The target is an acyltransferase from Methylobacterium: MTNSDDSQAPAEPALAAPRRLPRPGRPLWIYYPALLARRGNRVEGRGWAAAWLRLTTFFFGPSADNVVRVGRNFRTRGLAIVVSGAGNRVEIGDDVAFSGNIELRGFNLTVTIGDRCDAKKTRILASDANVRIGDDCLIAAGVHIRTSDMHAITDRVSGDRINPASDVVVGNAVWLAGEAALLKGARLPDGCVVGFRSVVTHSFDEPDSVLAGAPARVVRRGVAWTR

The starting nanobody, numbered sequentially along its chain: QVQLQESGGGLVQPGGSLRLSCAASGDVDSIDWMGWYRQSPGKQRELVATIISDGETDHVYSVKGRFTISRENAKNAWYLQMNSLKPEDTGVYYCHAITDDNGRSWGQGTQVTVSS

Backbone model:
Amino acid sequence: MTNSDDSQAPAEPALAAPRRLPRPGRPLWIYYPALLARRGNRVEGRGWAAAWLRLTTFFFGPSADNVVRVGRNFRTRGLAIVVSGAGNRVEIGDDVAFSGNIELRGFNLTVTIGDRCDAKKTRILASDANVRIGDDCLIAAGVHIRTSDMHAITDRVSGDRINPASDVVVGNAVWLAGEAALLKGARLPDGCVVGFRSVVTHSFDEPDSVLAGAPARVVRRGVAWTR
Amino acid sequence: QVQLQESGGGLVQPGGSLRLSCAASGDVDSIDWMGWYRQSPGKQRELVATIISDGETDHVYSVKGRFTISRENAKNAWYLQMNSLKPEDTGVYYCHAITDDNGRSWGQGTQVTVSS
């Protein structure tokens, strides 16, 4: 089973080599130490999962001072992290299982994932805006989270962009069902459930609700869910 | 070791333009990454544009289309062209270099004031 892992891979005096191809028979850590340490970009964490993330995290272009931090007991079946820009942070809490892809594009952005979250085949794109996910969330396979449409839509009369990037915020104990999408400006309070293939396009303020549809609407209030 | 000196700041009206220069001396061939930062009154220093040794650039969203970072190899100088200036662009602008062995240098800063 193939994940979307970047095979670039750890490593002492850093060399300023912008891109290298692995040579057969050499350990991967020989090729990537300068890339991982270059310009203050770094991956922080303990254990084999953090060591693996150092091999599957890629810092593109004029990147500097980007930090990926993973907490204790991190588990994954494959997580690729791609960062371009500077001063960006990915913060993954304790006891998290996360598989999929996280991409940051911009300056001083954050992607935060709280403690005890479980995410499978999840794709996060934080472009020019932040993603925050609270504690105890369950994210089923095929969920997409995006802060941006990546291309401008402008009003023909005023010339103003009408679709700027906007934060996506997920509270605590939220369940995102399979193939749900959270788009720019989505905000989900604690305890909500987002239905299969639902598309969240705006902010909701009532906790403990079921949201469903494209675009998503409140379909039931006063709920609780369990793993 | 790399030393940096900014110049080109000043007072300008809204809508105007300025070109900031960052002159580098010392071990300039080791510079791998250059960034322009600004510090607005009462705020923390923030990055506004970056360039690496192969010429690839990036700019923070708020200045895209208005500011352009560039390099002049023959003079060991980097520039920030600032067009369509707004009062919120007011602040002290600093250049910052990172060398290929992760050494860091800052300039002393140059004041940019956009009067409303």
């Amino acid at each position: 089973m193939t994940n979307s892992d970047d095979s670039q891979a750890p490593a002492e005096p850093a060399l300023a080599a912008p891109r290298r191809l692995p040579r057969p028979g050499r350990p991967l850590w020989i090729y990537y130490p300068a890339l991982l340490a270059r310009r203050g970009n770094r991956v922080e964490g303990r254990g084999w999962a953090a060591a693996w993330l150092r091999l599957t995290t890629f810092f593109f272009g004029p990147s500097a001072d980007n930090v990926v931090r993973v907490g204790r007991n991190f588990r994954t079946r494959g997580l690729a992290i791609v960062v371009s820009g500077a001063g960006n942070r990915v913060e993954i809490g304790d006891d998290v299982a996360f598989s999929g892809n996280i991409e940051l594009r911009g300056f001083n952005l954050t992607v935060t994932i709280g403690d005890r979250c479980d995410a499978k085949k999840t794709r996060i794109l934080a472009s020019d805006a932040n993603v925050r996910i609270g504690d105890d969330c369950l994210i089923a396979a095929g969920v997409h989270i995006r802060t941006s449409d990546m291309h401008a839509i402008t009003d023909r009369v005023s010339g103003d962009r009408i679709n700027p990037a906007s934060d996506v915020v997920v509270g605590n104990a939220v369940w995102l069902a399979g193939e749900a999408a959270l788009l720019k400006g989505a905000r989900l309070p604690d305890g909500c459930v987002v239905g299969f293939r639902s598309v969240v396009t705006h902010s909701f303020d009532e906790p403990d609700s079921v949201l469903a549809g494209a675009p998503a609407r409140v379909v039931r209030r006063g709920v609780a869910w369990t793993r | 070791q790399v030393q940096l000196q900014e110049s080109g700041g000043g007072l300008v009206q809204p809508g105007g333009s300025l070109r900031l220069s960052c002159a580098a001396s010392g071990d300039v061939d080791s510079i791998d990454w250059m960034g322009w930062y600004r510090q607005s009154p009462g705020k923390q220093r923030e990055l506004v544009a970056t360039i690496i040794s192969d010429g690839e650039t990036d700019h923070v969203y708020s200045v895209k289309g208005r500011f352009t970072i560039s390099r002049e190899n023959a003079k060991n100088a980097w520039y920030l062209q600032m067009n369509s200036l707004k009062p919120e662009d007011t602040g002290v602008y600093y250049c910052h270099a990172i060398t290929d062995d992760n050494g860091r240098s800052w300039g002393q800063g140059t004041q940019v004031t956009v009067s409303s």

All structures and binding effects described here were computed, not measured in a laboratory.

Mutant 1 changed the binder's D to Q at position 32 and W to Q at position 33. D32 had formed salt bridges with target R38 and R39, while W33 lay against target R39, P62 and A64 and hydrogen-bonded to the P62 backbone. With these mutations present, the predicted hold loosened greatly. No reliable pose emerged, perhaps because a charge and a large ring were lost together.

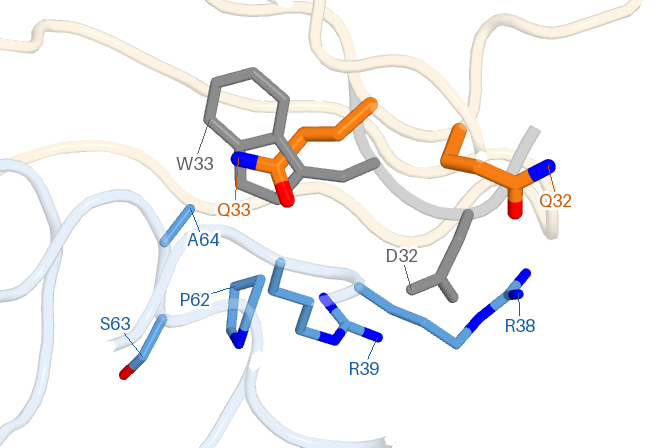
D to Q at position 32 and W to Q at position 33, old side chains gray and new orange, with target R38, R39, P62 and A64 in blue. Throughout, dashed lines are the polar contacts of just the one model drawn; a bond that most other predictions lack is treated as absent in the text.

Mutant 2 changed D to E at position 32, beside the same arginines, and T to I at position 50, which had touched target F107. Predicted recognition was far poorer than in the running best, still the starting design. The binder could not be placed with confidence, leaving the cause unclear.

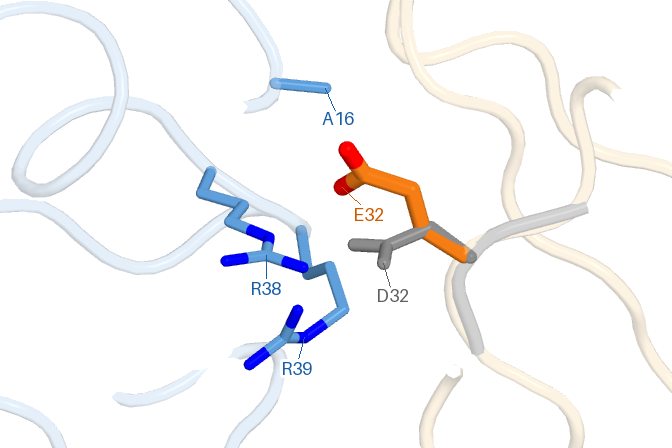
D to E at position 32, overlaid on the earlier pose near target R38 and R39.

Mutant 3 changed I to V at position 98, D to A at position 100 and R to K at position 104. I98 had rested on target R39, D100 had no steady partner, and R104 formed a salt bridge with target D65. The bottom line was much poorer predicted binding. No dependable pose showed why, although even conservative substitutions alter a side chain's reach.

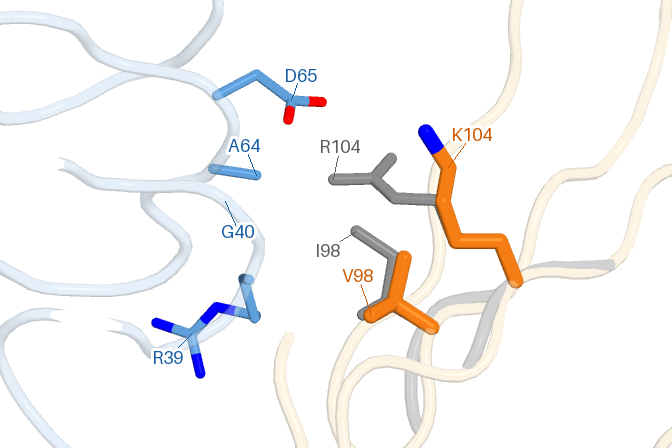
I to V at position 98 and R to K at position 104, overlaid on the earlier pose near target R39 and D65.

Mutant 4 changed D to E at position 32, the arginines' partner, and I to T at position 52, which had touched target G61 and P62. The modelled grip loosened. In a shifted pose, E32 bridged only to target R38 and T52 met target R39. New contacts formed elsewhere, but probably did not make up for W33 leaving target P62 and T50 leaving target F107.

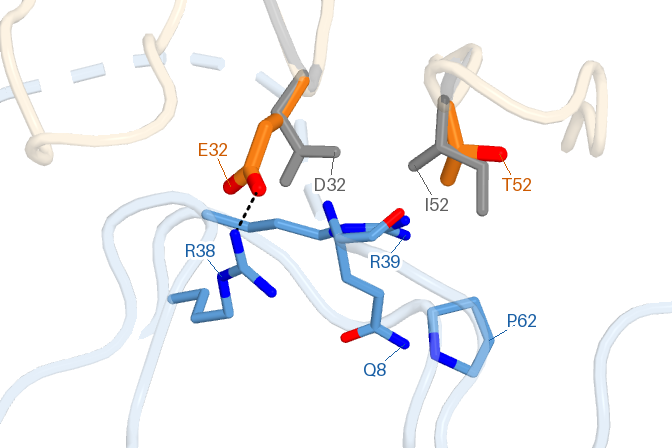
D to E at position 32 and I to T at position 52, near target R38, R39 and P62.

Mutant 5 changed I to V at position 52 and E to F at position 56. Both old residues had touched target P62, and I52 also G61. Predicted recognition improved, making this the running best. The binder shifted, setting V52 against target L28 and P62, and F56 against target W29, F60 and P62. An aromatic ring plausibly suited this nonpolar patch better than a carboxylate, though neither mutation was tested alone.

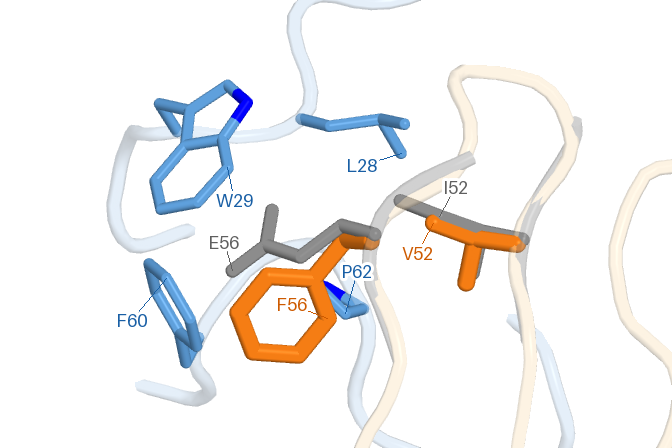
I to V at position 52 and E to F at position 56, near target L28, W29, F60 and P62.

Mutant 6 changed V to T at position 52 and N to G at position 102. V52 had touched target L28 and P62, and N102 hydrogen-bonded to the target's R39 backbone. The result was far poorer computed binding. In the altered pose, T52 kept only P62, G102 merely grazed target R38, and D32 lost its bridge to R38. Added polarity at 52 and a more flexible loop at 102 may both have contributed.

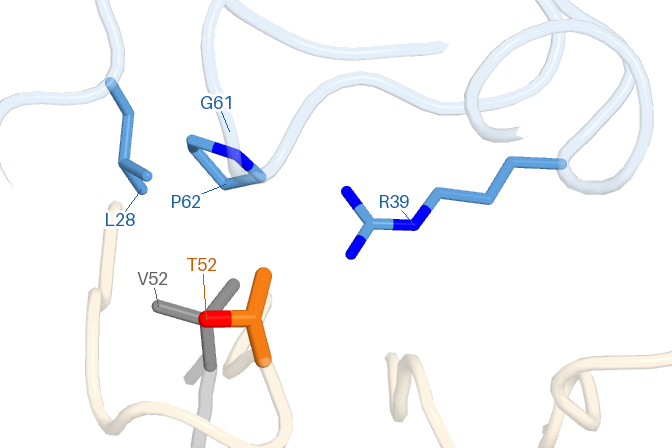
V to T at position 52, near target L28 and P62.

Mutant 7 changed D to S at position 101, which had brushed target R20, R23 and R38, and N to G at position 102, which had bonded to the target's R39 backbone. The expected hold weakened. The pose moved, both new residues only skimmed R38, and D32's bridge to it disappeared. Losing the R39 backbone bond was a possible cost shared with mutant 6.

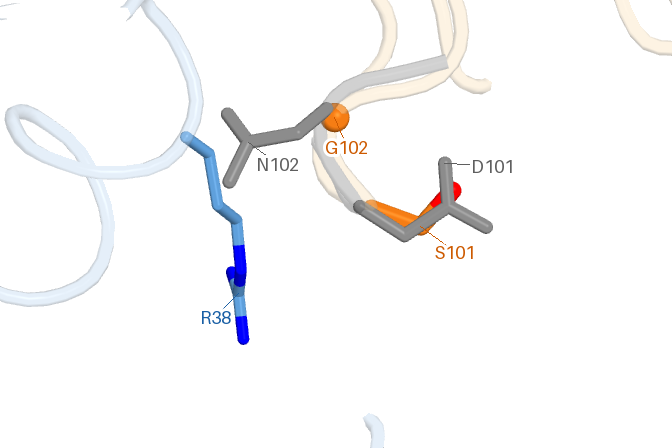
D to S at position 101 and N to G at position 102, near target R38.

Mutant 8 changed F to V at position 56 and D to Q at position 100. F56 had covered the nonpolar patch, while D100 in the running best bridged to target R20 and bonded through its backbone to target R38. Predicted recognition fell below that of the running best. The binder shifted, and Q100 kept only the backbone bond. V56 made no lasting contact, probably being too short.

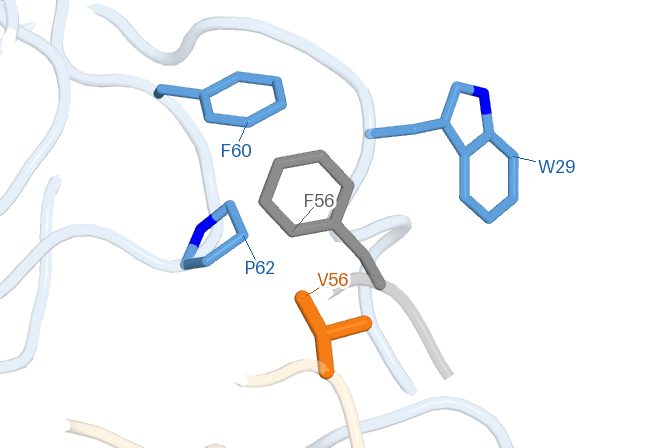
F to V at position 56, near target W29, F60 and P62.

Mutant 9 changed I to E at position 98, which had touched target R39, and D to W at position 100, the partner of target R20 and R38. Overall, predicted binding was much poorer. No trustworthy pose was found, so a buried charge or excess bulk remained guesses.

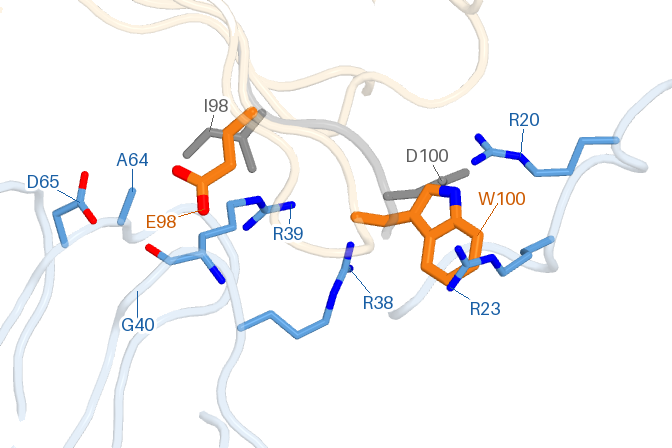
I to E at position 98 and D to W at position 100, overlaid on the earlier pose near target R20, R38 and R39.

Mutant 10 changed D to Y at position 32, which had bridged to target R38 and R39, and S to D at position 53, which had grazed target L28. The computed hold slackened sharply. Placement was uncertain, but removing an acid near arginines and adding one near leucine could each have been costly.

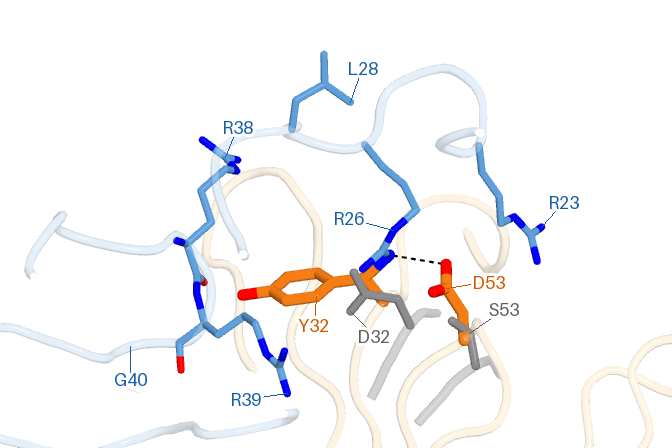
D to Y at position 32 and S to D at position 53, near target L28, R38 and R39.

Mutant 11 changed D to N at position 32, the same arginines' partner, and W to L at position 33, which had contacted target R39, A64 and the P62 backbone. Modelled recognition was far below that of the running best. No convincing pose remained, possibly because asparagine lacks the charge and leucine's side chain cannot donate a hydrogen bond.

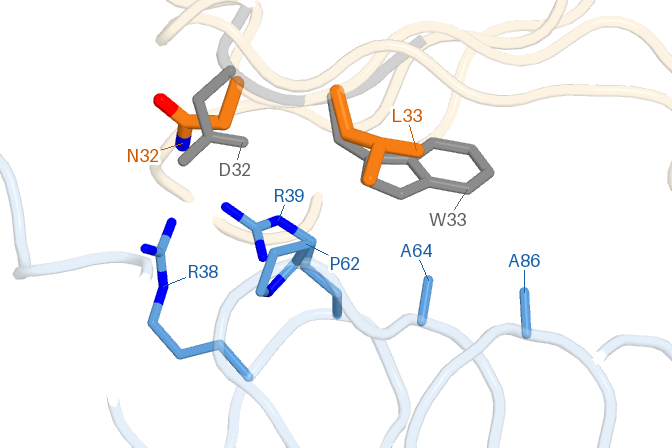
D to N at position 32 and W to L at position 33, overlaid on the earlier pose near target R38, R39 and P62.

Mutant 12 changed H to I at position 59, which had brushed target F107, and N to E at position 102, which had bonded to the target's R39 backbone. The bottom line was improved predicted binding, and both mutations joined the running best. I59 still only brushed F107, while E102 kept the bond and leaned on target R38. D32 lost its R38 bridge, but Y61 gained target P164 and A165. Those contacts, or the extra acid near arginines, may have helped.

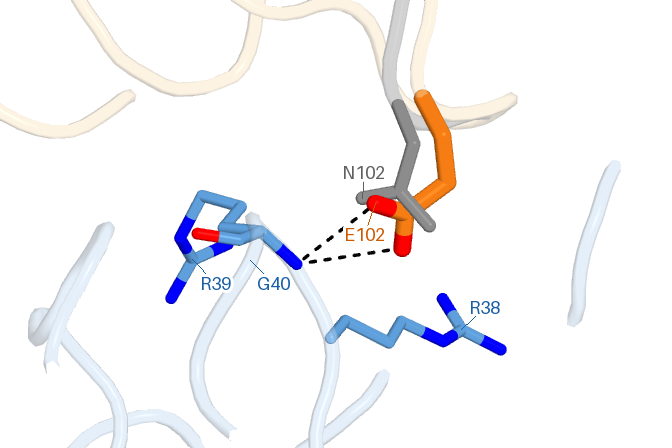
N to E at position 102, near target R38, R39 and G40.

Mutant 13 changed W to Q at position 33, which had contacted target R39, P62 and A64, and F to V at position 56, which had covered the nonpolar patch. The predicted grip loosened greatly. The binder found no reliable placement, plausibly for want of the two rings' broad surfaces.

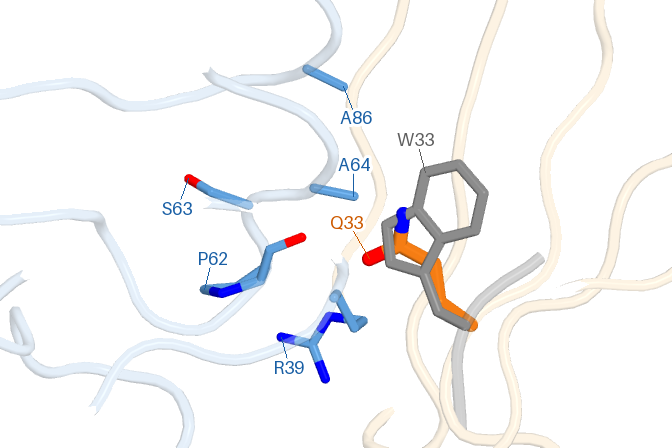
W to Q at position 33, overlaid on the earlier pose near target R39, P62 and A64.

Mutant 14 changed I to Y at position 98 and R to H at position 104. Both old residues had contacted target R39, and R104 also bridged to target D65. Computed recognition was far poorer than in the running best. The pose was unresolved, but tyrosine may have fitted badly, and the shorter, mostly neutral histidine would be unlikely to keep the bridge.

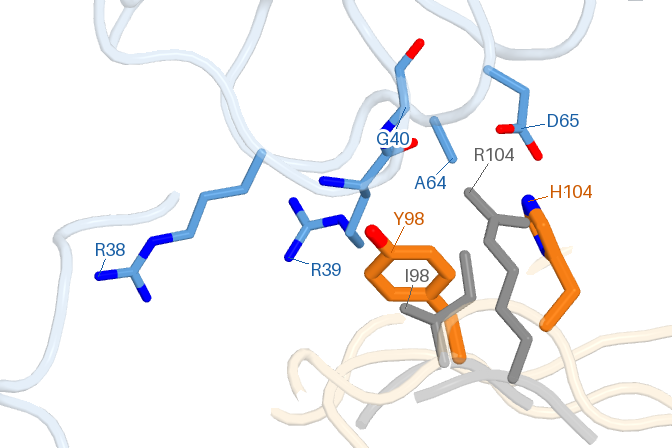
I to Y at position 98 and R to H at position 104, overlaid on the earlier pose near target R39 and D65.

Mutant 15 changed D to E at position 32, F to Y at position 56 and D to N at position 100. D32 had bridged to target R39, F56 covered the nonpolar patch, and D100's backbone bonded to target R23. The result was improved predicted binding and a new running best. E32 reached both target R38 and R39, Y56 kept the patch, and N100 lay against target P22 and R23, hydrogen-bonding to R23 and R38. Glutamate's reach may have helped, though mutants 2 and 4 suggested that any benefit depended on context.

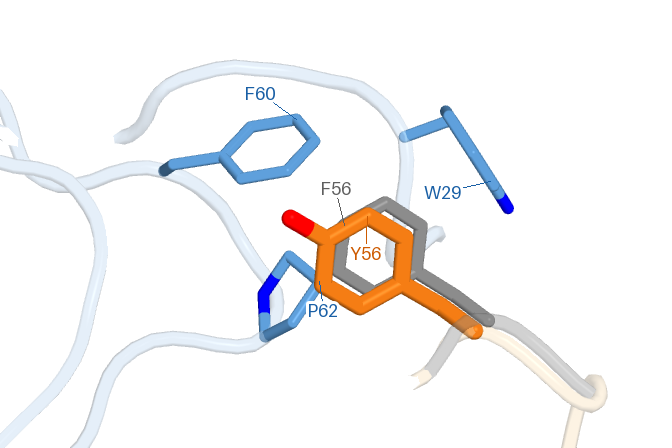
F to Y at position 56, near target W29, F60 and P62.

Mutant 16 changed E to D at position 32, which had bridged to target R38 and R39, and Y to E at position 56, which had touched target W29, F60 and P62. The modelled hold loosened. In a shifted pose, D32 kept only R39 and E56 only W29, consistent with a shorter acid and a missing ring.

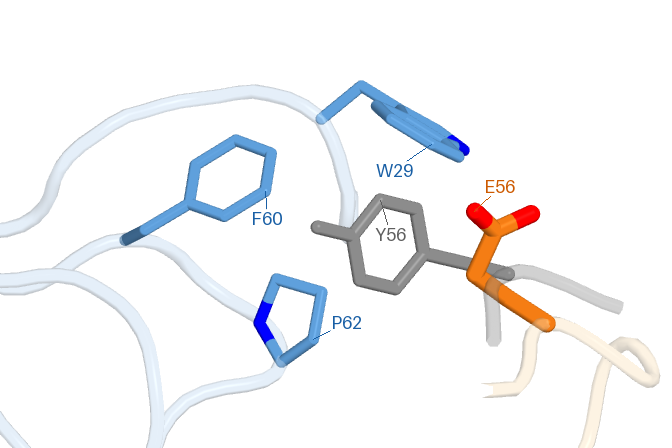
Y to E at position 56, near target W29, F60 and P62.

The overall best was mutant 15, which carried E32, V52, Y56, I59, N100 and E102. Its interface was confidently modelled, and its predicted binding was far better than the starting design's.

Its sequence: QVQLQESGGGLVQPGGSLRLSCAASGDVDSIEWMGWYRQSPGKQRELVATIVSDGYTDIVYSVKGRFTISRENAKNAWYLQMNSLKPEDTGVYYCHAITNDEGRSWGQGTQVTVSS

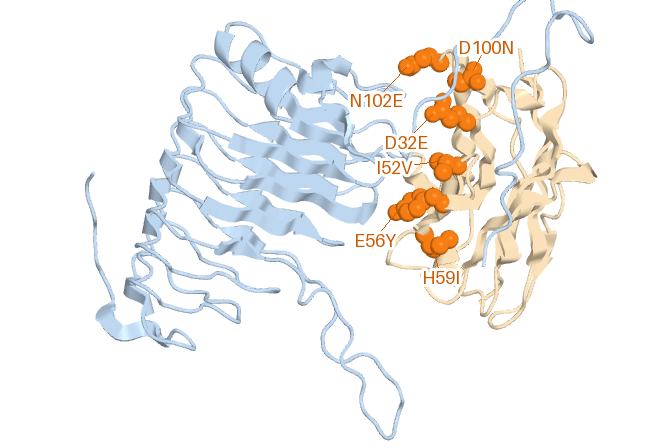
The final complex, with the target pale blue, the binder pale orange and side chains differing from the start as orange spheres.

Around target R38 and R39, the predictions favored acids at binder positions 32 and 102, tryptophan at 33 and isoleucine at 98, with arginine at 104 bridging to target D65. On the target's nonpolar patch of L28, W29, F60 and P62, they favored an aliphatic residue at 52 and an aromatic ring at 56. Binder L47, T50, D58 and V60 surrounded target F107, while Y61 and N100 extended the interface.

The predictions argued against neutralizing position 32, removing the rings at 33 or 56, placing threonine at 52 or glycine at 102, and replacing T50, I98 or R104. Because every mutant combined mutations, these single-position preferences remained inferences.